Q: Which surface of the target, an Hpt domain-containing protein from Roseobacteraceae, does this nanobody cover?

Target sequence: MIDWNRVKILRTELGAENFADVVGLFLDEMETELPKLPHADTQSELVDLLHFLKGGALNLGFAEFSELCRDGETKATGHGPQDVNIRQIVASYHQSRACFVDGLDKIDTD

Starting nanobody: QVQLVESGGGLVQVGGSLRLSCVVSGSDFDDSTVGWYRQAPGKRREMVADIFPRGGTLYAGSVKGRFTISRDNAKKTSYLQMNNVKPEDTGVYYCRLLYDEVYWGQGTQVTVSS

The two are predicted to dock like this:
């Protein structure tokens, strides 16, 4: 679900003093955009939202969620927006976020 | 191929201003986080500012209130406006692009003189 090696790499690149703030901004921007998924009016809008969410997910190591965003982007592009399981994508985000927050304490004591 | 080209560096007097630019060629600029980092001689490269795809910004405490990061997605360019510069702002300034991989520019030298 979470690629903890990616998370550790990000923390090292940013330094401990910046890591929490950068993570917060990634989460804030994804959580601002995530609710727009059920209301995307066009194929282009849905594809753009999924591409954005995939990028944030890759940075935070949300491996399962990022794969769902990538698959949704492909389906929306090739088959149309109606083939994208929006509920699954939204549920995966919330599950990933919970797992990520829980695991952050373990990384810091490591 | 993703390429980052910084420009706008040079000599600036204490209390003066300078604007750095980073022009990005390649895909994914609009959904990428763009950062500016700096490295003074004998020091680690440190974060100066980040700007997120939807406009969220973060600044190092040492530059907050003096520097402003911005982006122009149409031009695939990020700017770092440096105001009220101090001698400790001297260093090589690097542009960083982050979407799925980290890309770095070659750096541009900023020298603050009294």

A: It covers a helical surface mixing hydrophobic and charged residues. The binder's CDR2 loop lies against target Val22, Leu25, Phe26 and Glu29, CDR1 meets target His51 and Phe52, and CDR3 reaches from target His51 to Asn59. Numbering is sequential along each chain and follows no antibody scheme. Every structure and change in binding here is computed, not measured.

Q: Would mutating binder aspartate 50 to glutamate and arginine 54 to leucine give better or worse binding?

A: Worse than the starting design, by prediction. In CDR2, Leu54 keeps the backbone hydrogen bond to target Glu29 but cannot replace arginine's salt bridge to Glu33, while Glu50 only grazes target Leu14. Binder Asp31 and Gly55 lose hydrogen bonds, although Arg96 gains a salt bridge to target Glu13. Neither mutation can be blamed alone.

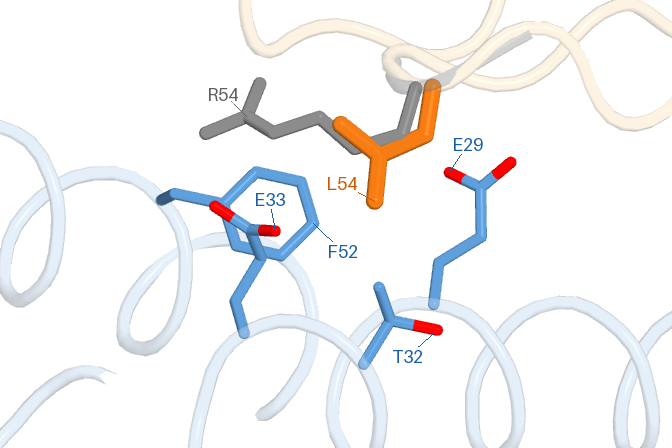
Arginine 54 to leucine near target Glu29, Thr32, Glu33 and Phe52, with the old side chain gray, the new orange and target residues blue. Throughout, dashed lines are the polar contacts of just the one model drawn; some don't hold up in repeat predictions, and the text doesn't count them.

Q: Does proline 53 to isoleucine, with arginine 54 to asparagine, make a better or worse binder?

A: A far worse one is predicted. Both original residues rest against target Phe52, and the mutant has no reliable placement from which to read new contacts. Losing proline's rigidity, arginine's reach or both may unsettle CDR2.

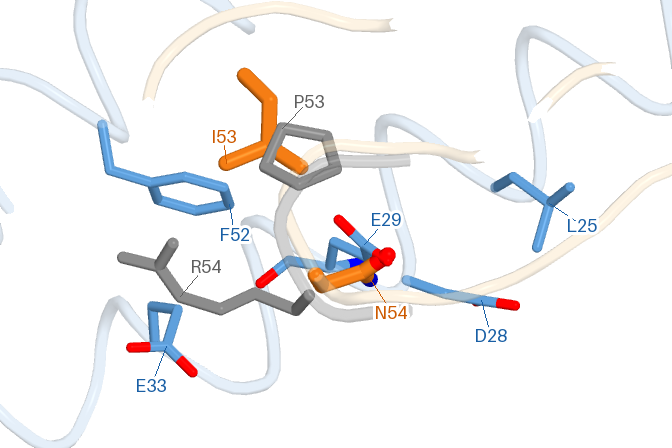
Proline 53 to isoleucine and arginine 54 to asparagine, overlaid on the earlier pose near target Glu29, Glu33 and Phe52.

Q: Give a verdict on binder arginine 54 to glycine with valine 102 to serine: tighter, looser or the same?

A: Much looser, as modelled, with no convincing bound arrangement. Glycine removes the side chain that lies along target Glu29, Glu33 and Phe52. Val102 in CDR3 only brushes target Glu13, making position 54 the likelier cause, though it is not isolated.

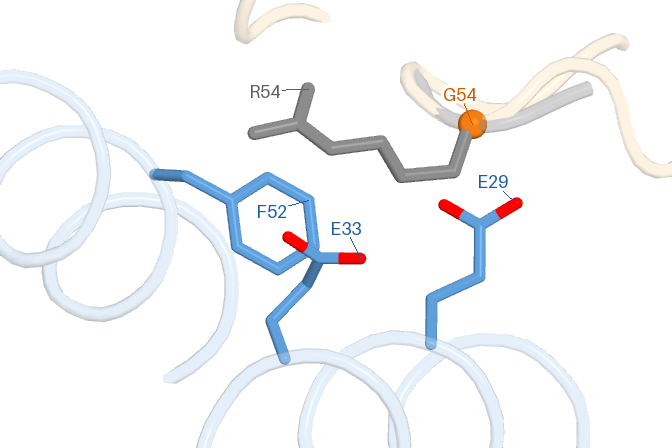
Arginine 54 to glycine, overlaid on the earlier pose near target Glu29, Glu33 and Phe52.

Q: Would changing the binder's phenylalanine 52 to tyrosine improve or worsen binding?

A: Predicted binding is far worse, and the mutant's position is uncertain. The original ring sits among target Val22, Leu25, Phe26 and Glu29. Tyrosine adds only a hydroxyl, which suggests this largely hydrophobic patch resists extra length or polarity.

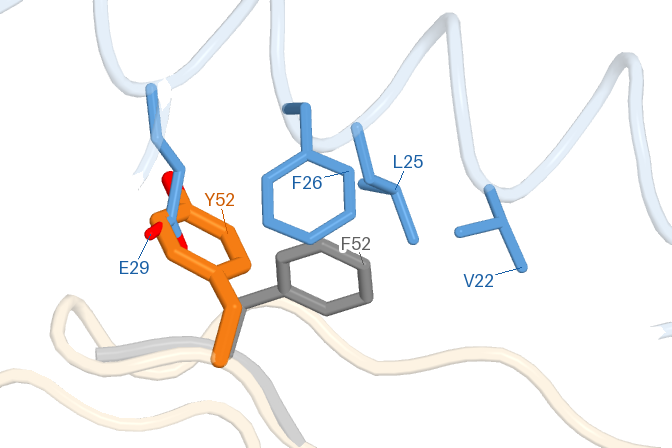
Phenylalanine 52 to tyrosine, overlaid on the earlier pose near target Val22, Leu25, Phe26 and Glu29.

Q: Is the binder better or worse with arginine 54 to lysine and leucine 58 to valine?

A: Better, by prediction, so this mutant becomes the incumbent, the design that mutations now build on. Lys54 keeps arginine's packing and backbone hydrogen bond without the salt bridge to target Glu33. Val58, also in CDR2, retains target Asp21 and Val22 and adds Leu25, perhaps a snugger hydrophobic fit. Binder Arg96 also pairs with target Glu13. The credit cannot be divided between the mutations.

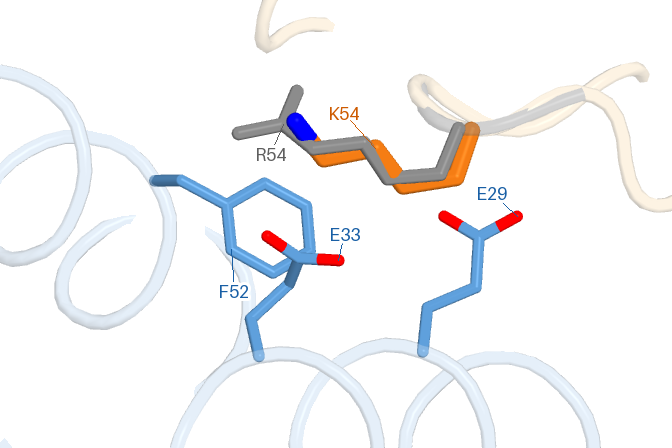
Arginine 54 to lysine beside target Glu29, Glu33 and Phe52.

Q: Is binding tighter, looser or the same with binder glycine 55 to tyrosine and glycine 56 to valine?

A: Far looser is the prediction, and no dependable complex emerges. Both glycines form backbone hydrogen bonds to target Glu29. Bulky replacements probably crowd or distort this CDR2 turn.

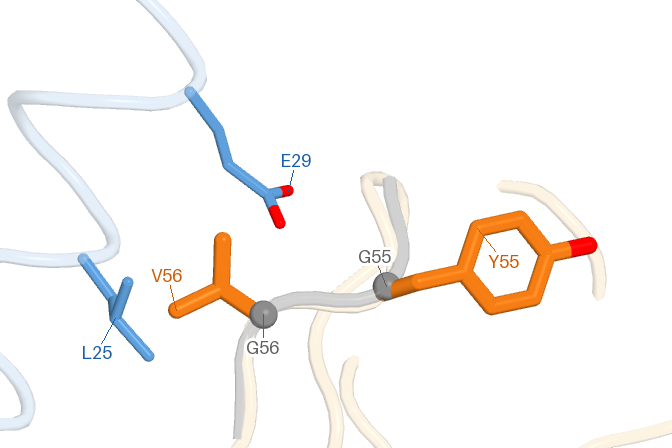
Glycine 55 to tyrosine and glycine 56 to valine, overlaid on the earlier pose near target Leu25 and Glu29.

Q: Would a mutant with glycine 55 to aspartate and arginine 96 to serine bind better or worse than the incumbent?

A: Worse, as computed. Binder Asp55 loses the backbone bond to target Glu29 and brings a like charge near it. Ser96 in CDR3 gives up the salt bridge to target Glu13, and binder Tyr99 loses its backbone bond to target Asn59. Either mutation could be responsible.

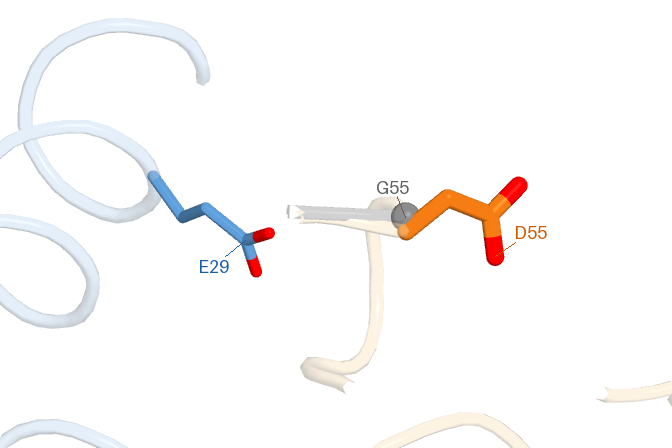
Glycine 55 to aspartate beside target Glu29.

Q: Do threonine 33 to tryptophan and leucine 98 to histidine make a better or worse binder?

A: A worse binder is expected. In CDR1, threonine only skims target Phe26, whereas tryptophan presses against Leu10, Leu14, Val22, Phe26 and Asn59. In CDR3, His98 keeps leucine's contact with target Asn59 and adds hydrogen bonds to it and Arg6. Binder Tyr99 again loses its backbone bond to Asn59, but otherwise the richer contacts do not explain the decline.

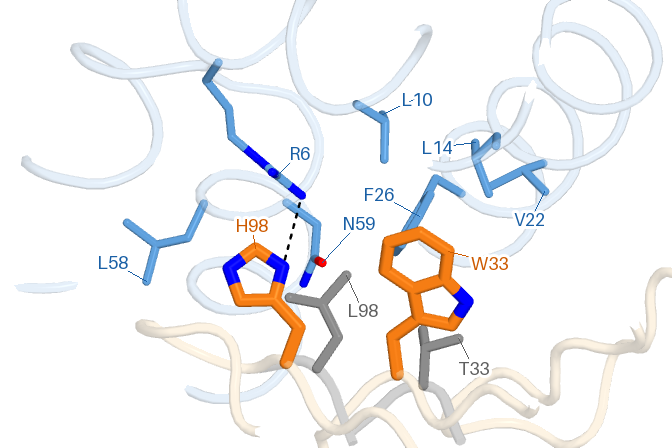
Threonine 33 to tryptophan and leucine 98 to histidine among target Arg6, Leu10, Leu14, Val22, Phe26 and Asn59.

Q: What is the verdict on binder leucine 98 to isoleucine with aspartate 100 to serine?

A: Looser, by prediction. Ile98 still leans on target Asn59, while Ser100 stays marginally in touch with target Leu58 and loses a faint contact with Arg6. Binder Tyr99's backbone bond to Asn59 disappears here too, possibly reflecting a shift in CDR3.

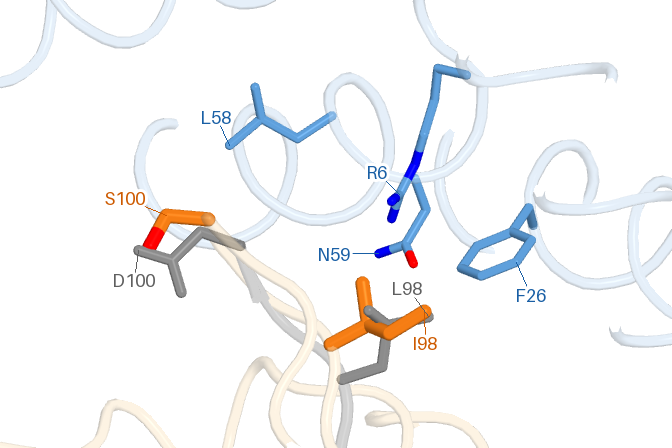
Leucine 98 to isoleucine and aspartate 100 to serine near target Arg6, Phe26, Leu58 and Asn59.

Q: Would the binder's phenylalanine 52 to leucine give better or worse binding than the incumbent?

A: Better, as modelled, and the mutation is carried forward. Leu52 keeps the contacts with target Leu25, Phe26 and Glu29 but no longer reaches Val22. Together with the tyrosine result, this suggests that a compact hydrophobic side chain fits more comfortably than a ring.

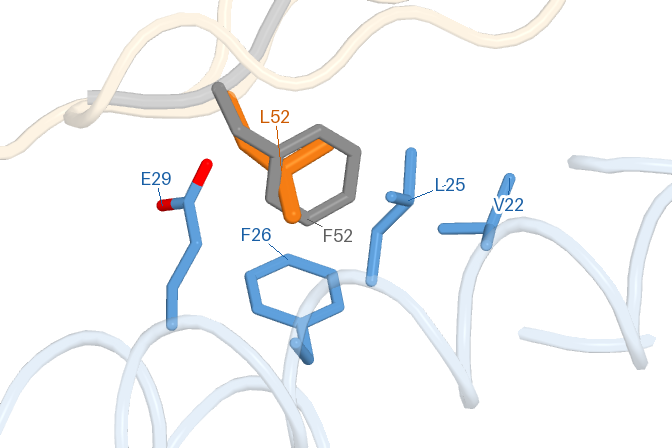
Phenylalanine 52 to leucine among target Val22, Leu25, Phe26 and Glu29.

Q: Does lysine 54 to asparagine turn this into a better or worse binder?

A: A far worse one is predicted, with no trustworthy placement. Lysine stretches along target Glu29, Glu33 and Phe52, and asparagine is short and neutral. This single mutation supports the inference that length and positive charge, shared by lysine and arginine, suit that acidic site.

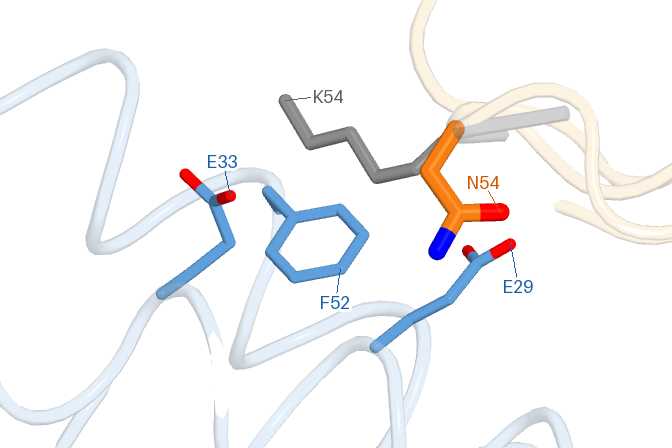
Lysine 54 to asparagine, overlaid on the earlier pose near target Glu29, Glu33 and Phe52.

Q: Tighter, looser or the same for binder threonine 33 to proline with aspartate 100 to tyrosine?

A: Much looser, as computed, and the bound arrangement is unresolved. The original residues only graze target Phe26 and Leu58, respectively, so their contacts explain little. Proline might disturb the binder's backbone, but its effect is not isolated.

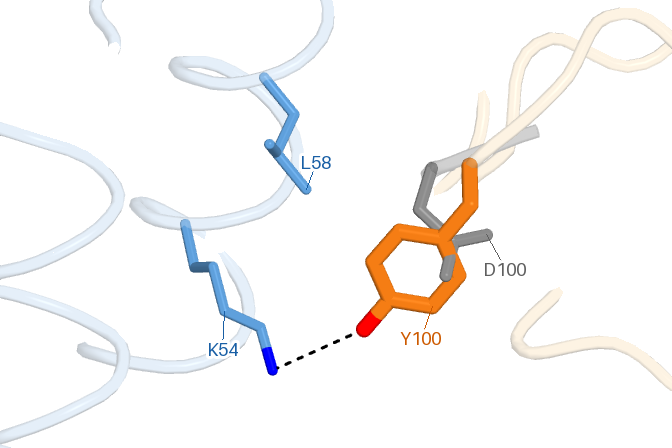
Aspartate 100 to tyrosine near target Lys54 and Leu58.

Q: Would a mutant with glycine 56 to serine and aspartate 100 to tyrosine bind better or worse?

A: Worse than the incumbent, by prediction. Ser56 keeps the backbone bond to target Glu29, adds another hydrogen bond to it and meets Leu25, while Tyr100 settles against target Leu58. However, binder Val58 loses its packing with target Asp21, binder Arg96 its salt bridge with Glu13, and binder Tyr99 its packing with target Lys54. The local gains may cost the wider fit.

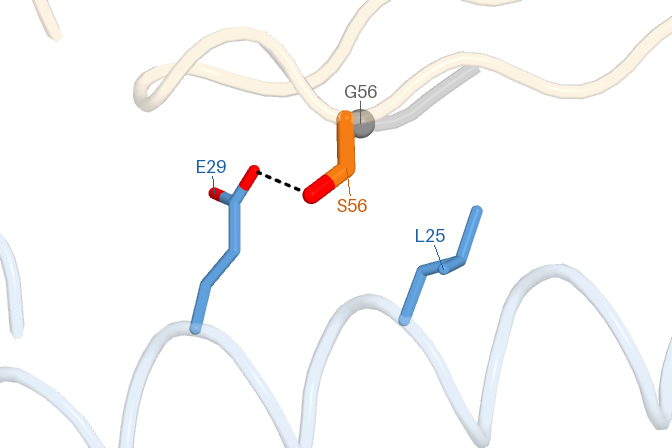
Glycine 56 to serine beside target Leu25 and Glu29.

Q: Is the binder better or worse with aspartate 100 to serine alone?

A: Worse, as modelled. Either residue merely brushes target Leu58, so the contacts offer no explanation. This mutation may therefore have contributed to the earlier decline alongside isoleucine 98.

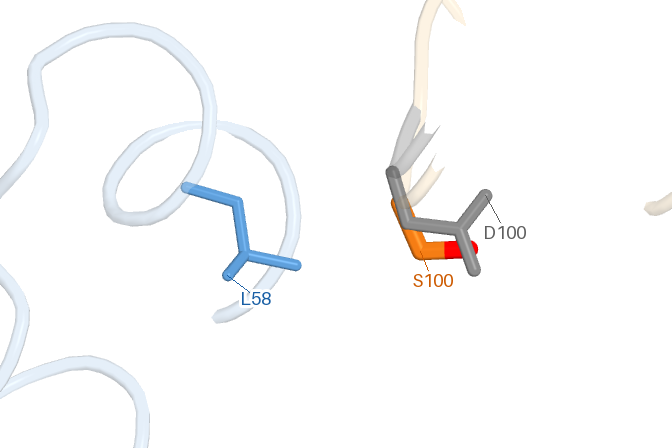
Aspartate 100 to serine beside target Leu58.

Q: Give a verdict on binder threonine 57 to lysine: tighter, looser or the same?

A: About the same is predicted, and the incumbent stays. Both residues make only glancing contact with target Leu25, so this CDR2 side chain probably contributes little.

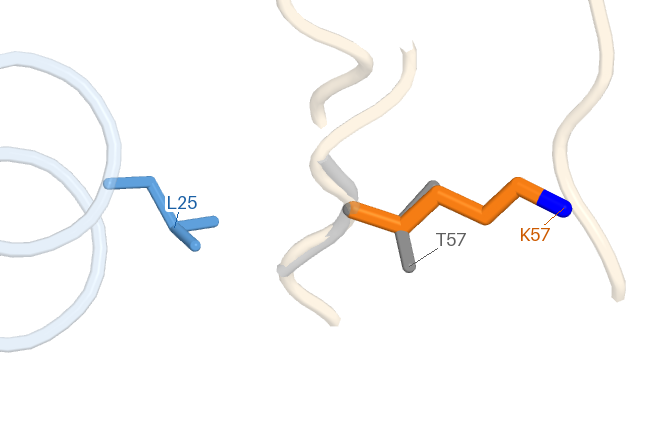
Threonine 57 to lysine beside target Leu25.

Q: Would a mutant with aspartate 31 to tyrosine and leucine 98 to serine bind better or worse?

A: Better, by prediction, and it becomes the incumbent. In CDR1, Tyr31 still lies against target His51 and Phe52, trading a hydrogen bond to the latter's backbone for packing and a hydrogen bond with target Asp48. Ser98 replaces leucine's packing against target Asn59 with a hydrogen bond, plausibly suiting that polar amide. Binder Tyr99 also gains contact with target Leu58. Neither mutation can be credited separately.

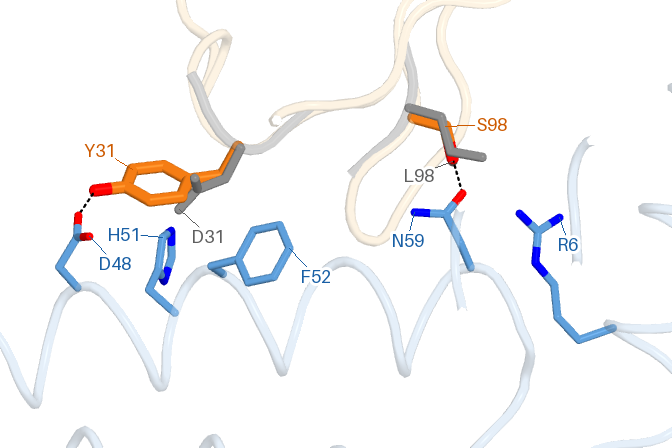
Aspartate 31 to tyrosine and leucine 98 to serine near target Arg6, Asp48, His51, Phe52 and Asn59.

Q: Which design is best overall?

A: The one carrying Tyr31, Leu52, Lys54, Val58 and Ser98. It is predicted to bind far better than the start, with a confidently modelled interface.

Its sequence: QVQLVESGGGLVQVGGSLRLSCVVSGSDFDYSTVGWYRQAPGKRREMVADILPKGGTVYAGSVKGRFTISRDNAKKTSYLQMNNVKPEDTGVYYCRLSYDEVYWGQGTQVTVSS

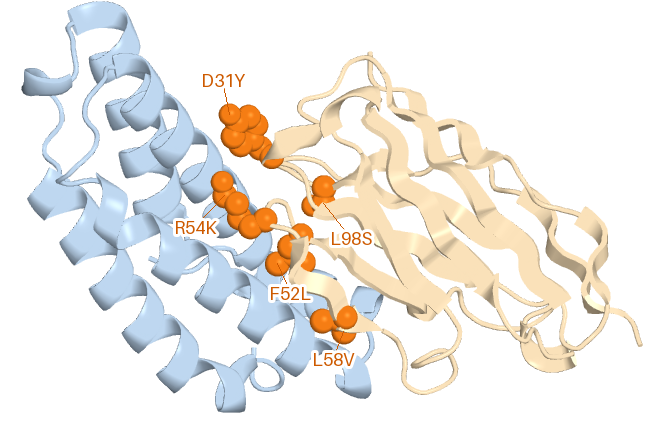
The final complex, with the target pale blue, the binder pale orange and side chains that differ from the start as orange spheres.

Q: What does this target want from a binder?

A: The predictions favor a CDR2 whose backbone hydrogen-bonds to target Glu29, with Pro53, Gly55 and Gly56 retained. The clearest preferences, from single mutations, are compact, hydrophobic leucine at binder position 52, long, positive lysine over asparagine at 54, and aspartate over serine at 100.

Paired mutations support valine at binder position 58 against target Val22 and Leu25, tyrosine at 31 reaching target Asp48, and small, polar serine at 98 beside target Asn59. Binder Asp28 and Tyr99 hold target His51, though neither is varied, and binder Arg96 pairs with target Glu13.

The predictions disfavor tyrosine at binder position 52, and mutants with neutral residues at 54 or bulk in the glycine turn. Extra contacts alone are a poor guide, since mutants that add them while losing others can still be predicted to bind worse.